Scientist: The site on NusB, a transcription antitermination protein from Rhodospirillales, mixes greasy side chains with acidic and basic ones. How can a binder cover the former without stranding the charges away from water?

The target is: MSESDKSARHGRGKTVARRLARLAAAQALYEIEVASASPHEVVPSFVSRGFSGIVDDAESRPVDALFFEKLVLGTVGDTPTIDPMLTNALEPEFKLGRLEVLLRAILRLGAYELLSFGDVPAKVVITEYVELGRDFFSGREPALVNAVLDRLARLLREGEIADRTD

The starting 89-residue minibinder is: GREEREERVRGFIRAIVRIVGKFGGLSEEEKRELFSRLESAVFDPSLPDREILRRMVAAAREYVSDPDEMAELEFYLDLQLIVMMRILA

The predicted pose of the binder on its target:
Amino acid sequence: MSESDKSARHGRGKTVARRLARLAAAQALYEIEVASASPHEVVPSFVSRGFSGIVDDAESRPVDALFFEKLVLGTVGDTPTIDPMLTNALEPEFKLGRLEVLLRAILRLGAYELLSFGDVPAKVVITEYVELGRDFFSGREPALVNAVLDRLARLLREGEIADRTD
Amino acid sequence: GREEREERVRGFIRAIVRIVGKFGGLSEEEKRELFSRLESAVFDPSLPDREILRRMVAAAREYVSDPDEMAELEFYLDLQLIVMMRILA
Repeated sequence: MSESDKSARHGRGKTVARRLARLAAAQALYEIEVASASPHEVVPSFVSRGFSGIVDDAESRPVDALFFEKLVLGTVGDTPTIDPMLTNALEPEFKLGRLEVLLRAILRLGAYELLSFGDVPAKVVITEYVELGRDFFSGREPALVNAVLDRLARLLREGEIADRTD
Repeated sequence: GREEREERVRGFIRAIVRIVGKFGGLSEEEKRELFSRLESAVFDPSLPDREILRRMVAAAREYVSDPDEMAELEFYLDLQLIVMMRILA
């Protein structure tokens, strides 16, 4: 009955499980784009193998599977809404379609989470995806993620940010 | 060219060493040793891509003991290989 009660008692474990879900979602979006794969085939494939890796295919990983599913399917489904917002938030010299594939996936996921998960504070969303970018890229990509998602949060999360007077 | 591609691959190896070093608290000597191991594996013409990833994961497990951190690191390693293979193709 109370999966939510057990999740509250394991707050650190839930935070990690959600972080792993964001990582898995980025991988899924990368594979969907690079392989032209169906999200409706990719998502069940990740879940049915317990999110096992390429090497360690016998061990499941402690991923929040429902969060993963919502992130991947929601991001793909809302891309027609998300991509114009990302394009408008990018500096003029950047074209969304010319960004590295994983960087685009991170931006799309961050935008989708800001748009659709109002119960997650915008600062948390931004921090999580900036850290994904920092852990994968060694250049300016984390700063780009931060700037774009901060701009979107100002538009999408007005109540969290608009209390400033300046 | 081949030299440019190899330099990009070395860039990926440096990123892997950085993130494994982050999770494992590696000394500079340990980072140099890990870089050498990964470079040797990646540029071994007898190894398939999956074996290269297996060796990267095995090396990382020597330094990262927390199961949750290792699970997170394994996602990054999978992604690094997938991206590297796309560049090499």

Colleague: We can compare swaps, each made on the running best. All structures and binding effects here come from computed models and their scoring, not from measurement.

Scientist: In binder helix 1, Arg18 hydrogen-bonds to the backbone of target Arg134. What does Arg18Gly do?

Colleague: Predicted affinity falls sharply, and no reliable pose emerges. Glycine removes the side chain and may also loosen the helix.

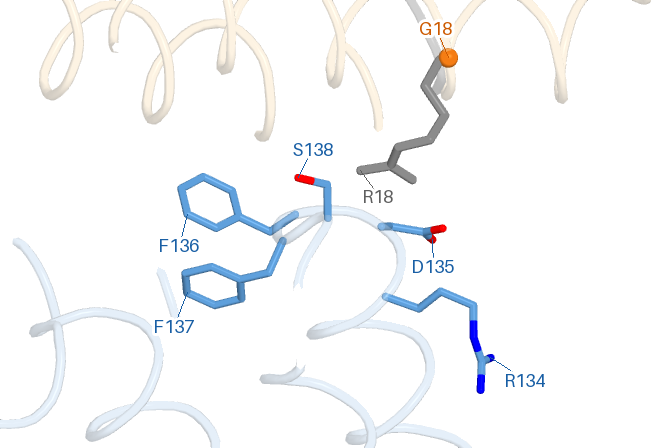
Arg18Gly overlaid on the earlier pose, with the old side chain gray, the new residue orange, and target residues including Arg134 blue. The close-ups each come from a single predicted structure, whose polar contacts are dashed; some don't hold up in repeat predictions, and the text doesn't count them.

Scientist: Binder Tyr76, in helix 4, touches target Leu23, Asp135 and Phe136, hydrogen-bonding to Asp135. And Tyr76Met?

Colleague: Predicted binding is about unchanged, so tyrosine stays. Methionine meets the same residues without the hydrogen bond, suggesting that bond is dispensable.

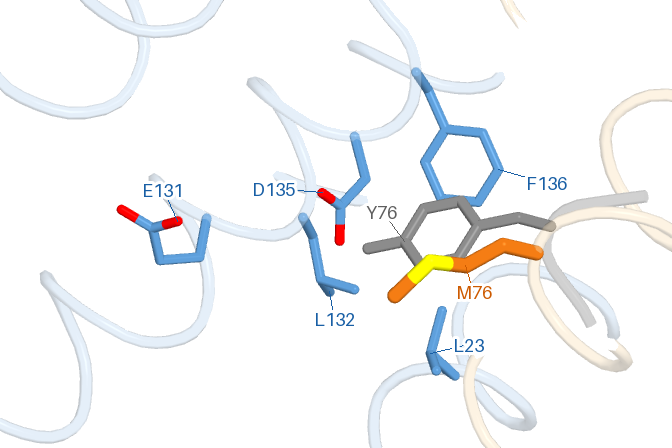
Tyr76Met beside target Leu23, Asp135 and Phe136.

Scientist: Its neighbour Phe75 rests against target Leu20, Leu23, Ala24 and Arg61. How does Phe75Trp fare?

Colleague: It underperforms badly in silico, with no dependable placement. The larger ring probably overfills the space.

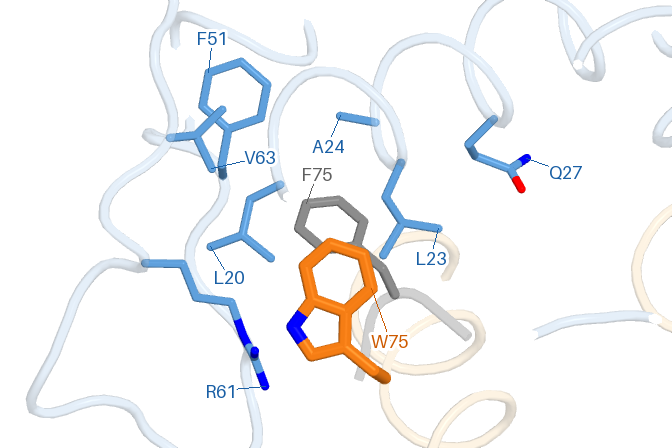
Phe75Trp with target Leu20, Leu23, Ala24 and Arg61.

Scientist: What about Tyr76Trp, replacing the tyrosine against target Leu23, Asp135 and Phe136?

Colleague: Predicted binding is far weaker, and the pose is uncertain. Tryptophan may be too bulky here too.

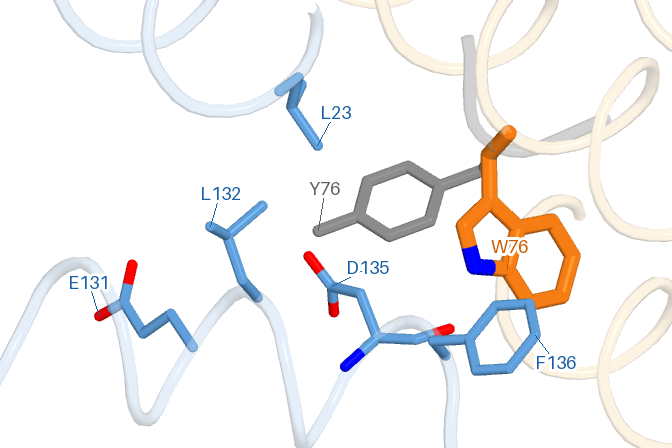
Tyr76Trp overlaid on the earlier pose, near target Leu23, Asp135 and Phe136.

Scientist: Late in helix 4, binder Arg86 leans on target Val34. What follows from Arg86Trp?

Colleague: It is far inferior by the score, without a convincing pose. This position may need a flexible, polar side chain, though the contact alone doesn't explain the drop.

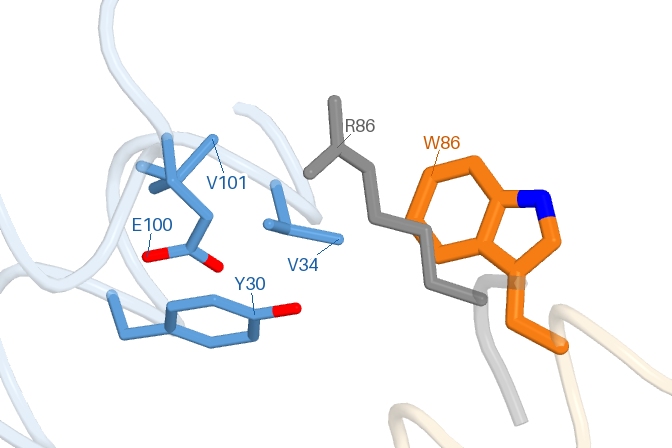
Arg86Trp overlaid on the earlier pose, near target Tyr30 and Val34.

Scientist: And Phe75Glu, where the ring touches target Arg61 and the leucines?

Colleague: Predicted affinity falls steeply, and the complex is unresolved. Burying a carboxylate among leucines likely costs more than pairing with arginine could repay.

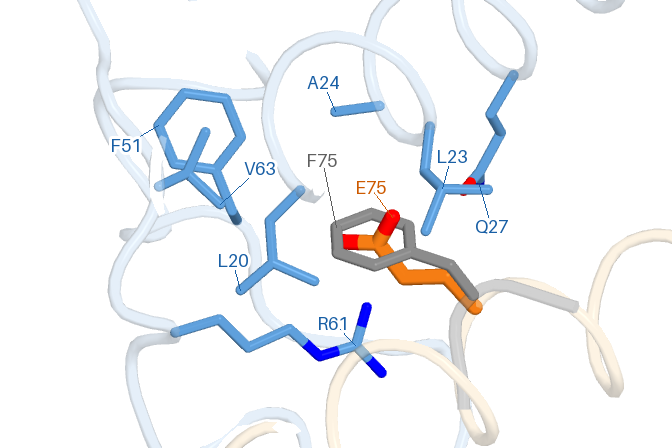
Phe75Glu overlaid on the earlier pose, near target Leu20, Leu23 and Arg61.

Scientist: What does Phe75Met do in that same patch?

Colleague: Predicted affinity rises, making this the running best. Methionine keeps the ring's partners and adds target Val63, probably because a flexible, nonpolar chain fits more closely. Elsewhere, binder Arg18 gains packing against target Arg134 and a salt bridge to Asp135, while binder Arg54 leaves target Val55.

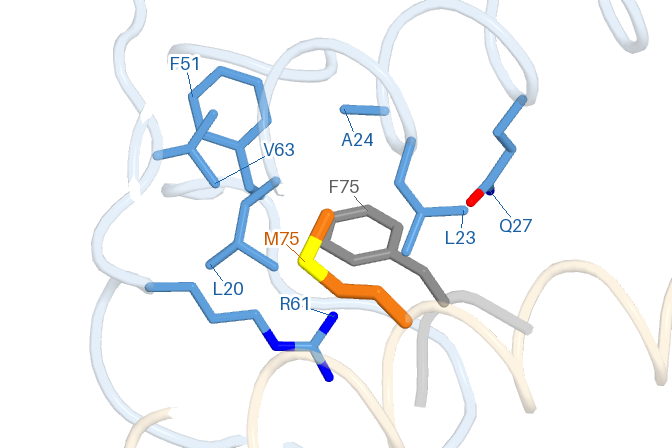
Phe75Met among target Leu20, Leu23, Ala24, Arg61 and Val63.

Scientist: Binder Ile19, in helix 1, lies against target Asp135. What happens with Ile19Gly?

Colleague: It is roughly level by the score and isn't kept. Glycine makes no steady contact, and binder Arg18 loses its new interactions. Isoleucine apparently contributes little.

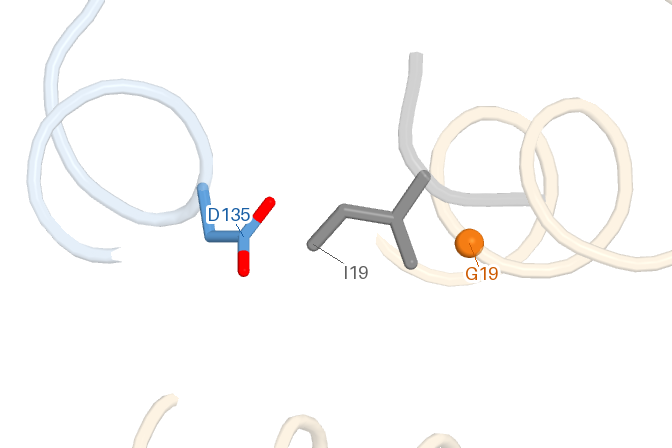
Ile19Gly opposite target Asp135.

Scientist: The binder's own Arg61, in helix 3, has no steady target contact. How does Arg61Leu compare?

Colleague: It underperforms heavily in silico, with no trustworthy pose. The contacts don't explain why.

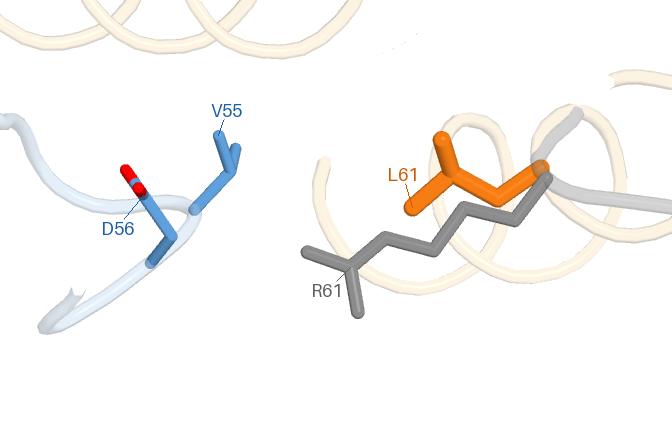
Binder Arg61Leu overlaid on the earlier pose, with target Val55 and Asp56.

Scientist: Binder Glu74, in helix 4, touches target Val55 and pairs with target Arg61, but sits near the like-charged Asp56. And Glu74Arg?

Colleague: Predicted binding is weaker. Arginine forms salt bridges to target Asp56, Asp57 and Glu59, yet presses against target Arg61. That repulsion may outweigh the new pairings.

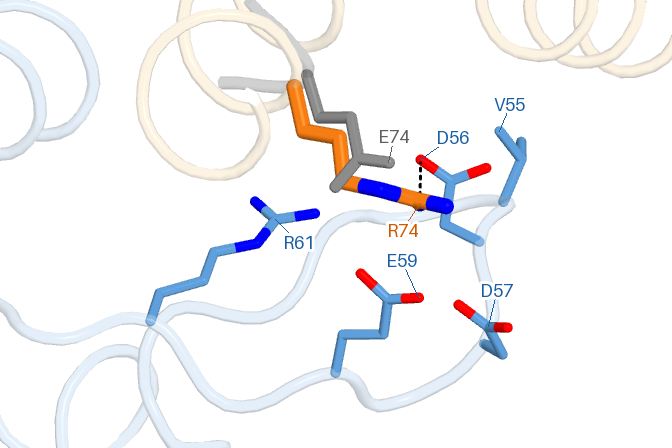
Glu74Arg with target Asp56, Asp57, Glu59 and Arg61.

Scientist: What about Ile19Lys, replacing the isoleucine against target Asp135?

Colleague: Predicted affinity rises sharply, and Lys19 joins Met75 in the running best. Lysine retains the packing and adds a salt bridge to Asp135, the likely source of the gain. Binder Arg8 also pairs with target Glu100, although binder Arg18 loses its added contacts and binder Asp78 its bridge to target Arg61.

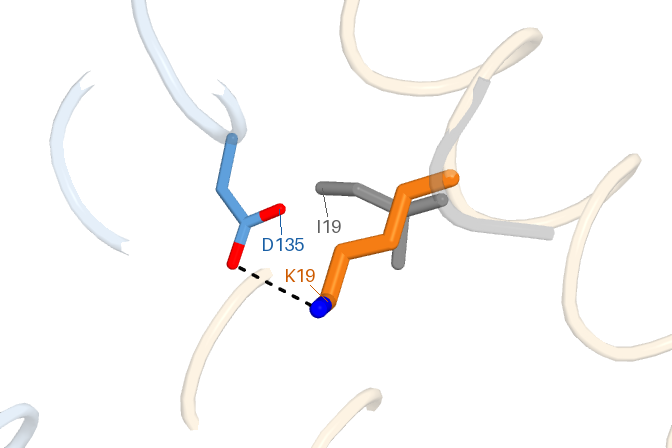
Ile19Lys beside target Asp135.

Scientist: Binder Ala15, in helix 1, only grazes target Asp135, Phe136 and Ser138. What does Ala15Asp give?

Colleague: Much weaker predicted binding, and no settled pose. An acid so near Asp135 is probably repelled.

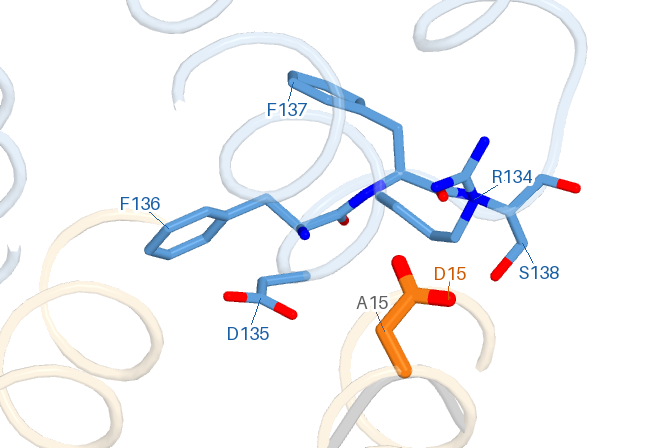
Ala15Asp overlaid on the earlier pose, near target Asp135, Phe136 and Ser138.

Scientist: And Ala15Tyr, at that same light contact?

Colleague: It is far inferior by the score and cannot be placed reliably. Together, these steps suggest room for only a small residue.

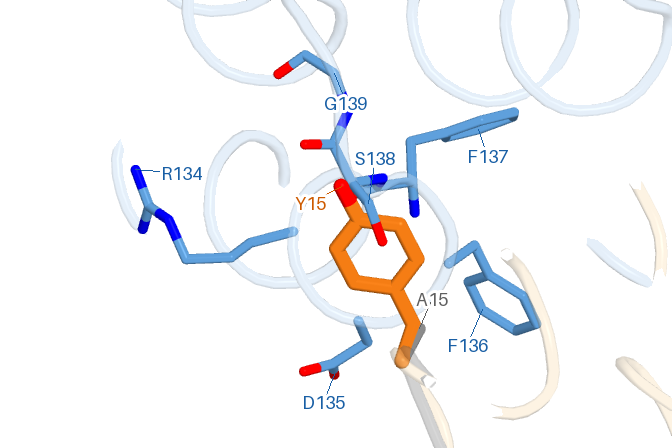
Ala15Tyr overlaid on the earlier pose, near target Asp135, Phe136 and Phe137.

Scientist: Binder Leu79, in helix 4, nestles against target Gln27, Leu102 and Phe136. How does Leu79Ala do?

Colleague: Predicted affinity falls a long way, leaving the pose in doubt. Alanine probably leaves a cavity in the middle of the interface.

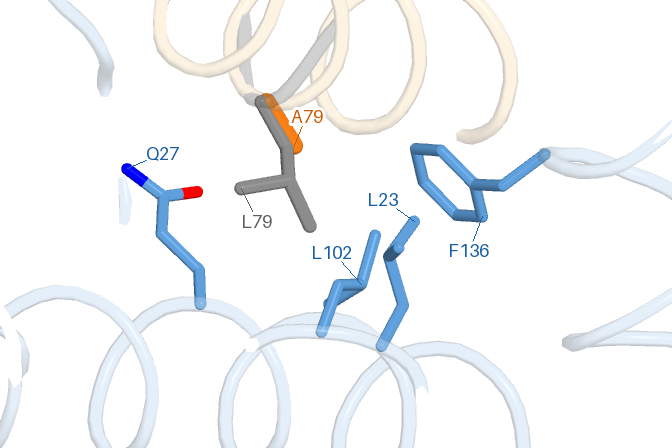
Leu79Ala overlaid on the earlier pose, near target Gln27, Leu102 and Phe136.

Scientist: Binder Arg18 still hydrogen-bonds to the backbone of target Arg134. What about Arg18Trp?

Colleague: It underperforms severely in silico. Tryptophan merely brushes target Asp135. Since glycine also fares poorly, a long, positive side chain seems to matter.

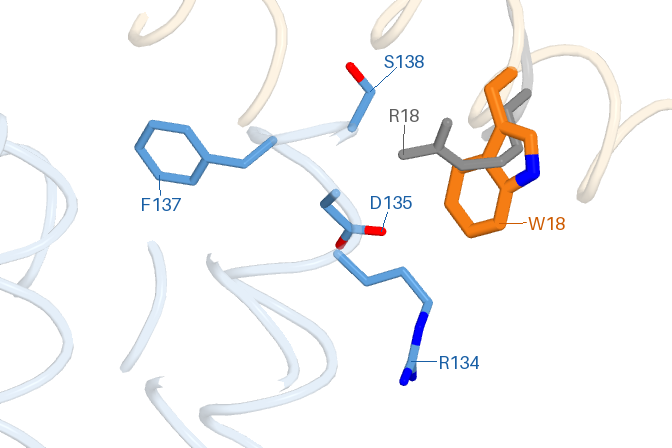
Arg18Trp with target Arg134 and Asp135.

Scientist: In helix 3, binder Arg50 hydrogen-bonds to the backbone of target Ile54. And Arg50Val?

Colleague: Predicted binding is far weaker, with no credible arrangement. Valine's side chain cannot donate that bond and is probably too short to reach the loop.

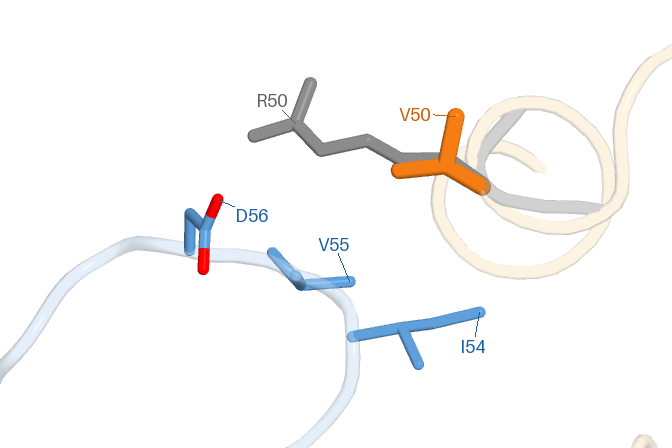
Arg50Val overlaid on the earlier pose, near target Ile54 and Val55.

Scientist: Binder Tyr76 now touches target Asp135 and Phe136, hydrogen-bonding to the Asp135 backbone. What does Tyr76Ile do?

Colleague: It outperforms the running best in silico and replaces it. Isoleucine contacts both residues plus target Leu23. Binder Lys22 pairs with target Glu131, binder Asp78 regains target Arg61, and binder Gln80 bonds to the Asp135 backbone, while binder Arg18 loses its backbone bond. A compact, branched chain may seat the helix better than tyrosine or methionine, though the methionine result comes from an earlier design.

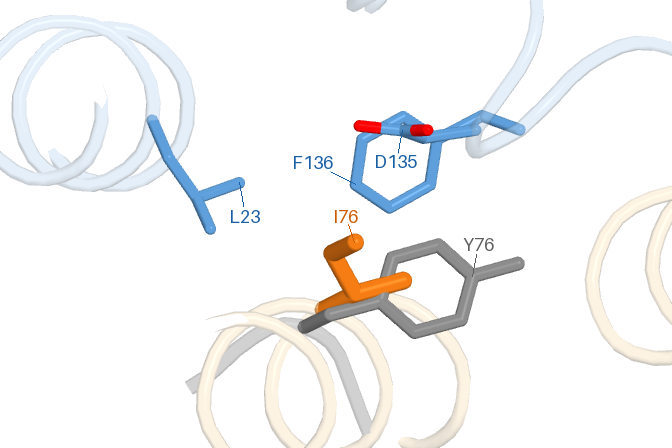
Tyr76Ile with target Leu23, Asp135 and Phe136.

Scientist: Binder Glu72, in helix 4, lies against target Arg19 and Leu20, near the like-charged Asp135. How does Glu72Leu fare?

Colleague: It is inferior by the score. Leucine keeps the packing, and binder Arg18 recovers its backbone bond. Glutamate's attraction to target Arg19 may outweigh its repulsion from Asp135, even without a steady salt bridge.

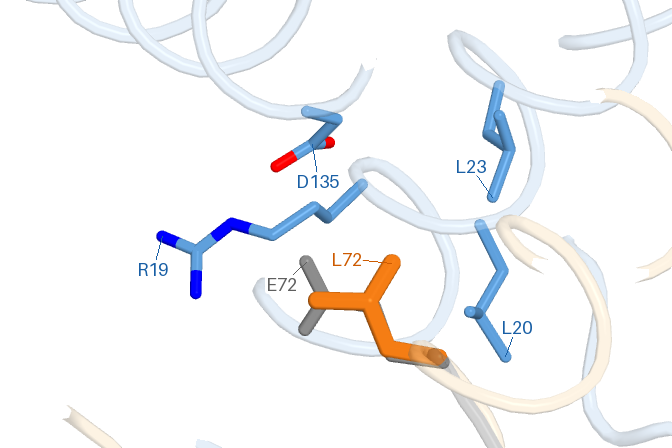
Glu72Leu with target Arg19, Leu20 and Asp135.

Scientist: Which design comes out best overall?

Colleague: The one carrying Ile19Lys, Phe75Met and Tyr76Ile. Its predicted binding is far stronger than the start's, and its interface is modelled with confidence.

Its sequence is: GREEREERVRGFIRAIVRKVGKFGGLSEEEKRELFSRLESAVFDPSLPDREILRRMVAAAREYVSDPDEMAELEMILDLQLIVMMRILA

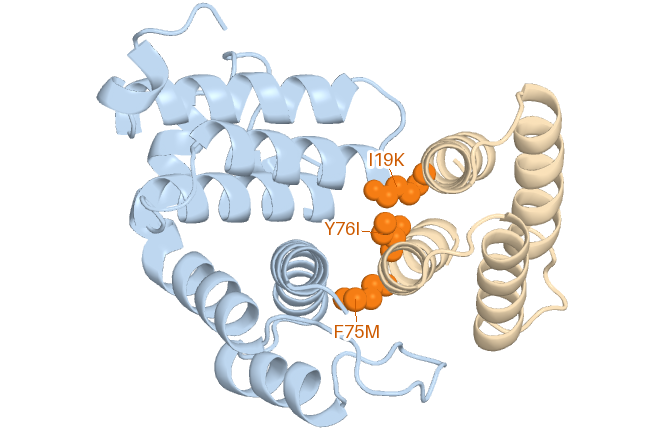
The final complex, with the target pale blue, the binder pale orange, and side chains that differ from the start as orange spheres.

Scientist: So what does this target want from a binder?

Colleague: The predictions favor a closely fitted nonpolar face on binder helix 4: flexible Met75 against target Leu20, Leu23 and Val63, with binder Ile76 and Leu79 around target Phe136. Beside that core, they favor positive side chains on helix 1, where binder Lys19 pairs with target Glu131 and Asp135, and binder Arg18 and Lys22 also reach Glu131. They also favor keeping the binder's small Ala15, its acidic Glu72 and Glu74, and its Arg50, Arg61 and Arg86, even where the reason is unclear.

They disfavor tryptophan at binder positions 18, 75, 76 and 86, an acid at 15 or 75, bulk at 15, and trimming Arg18 or Leu79.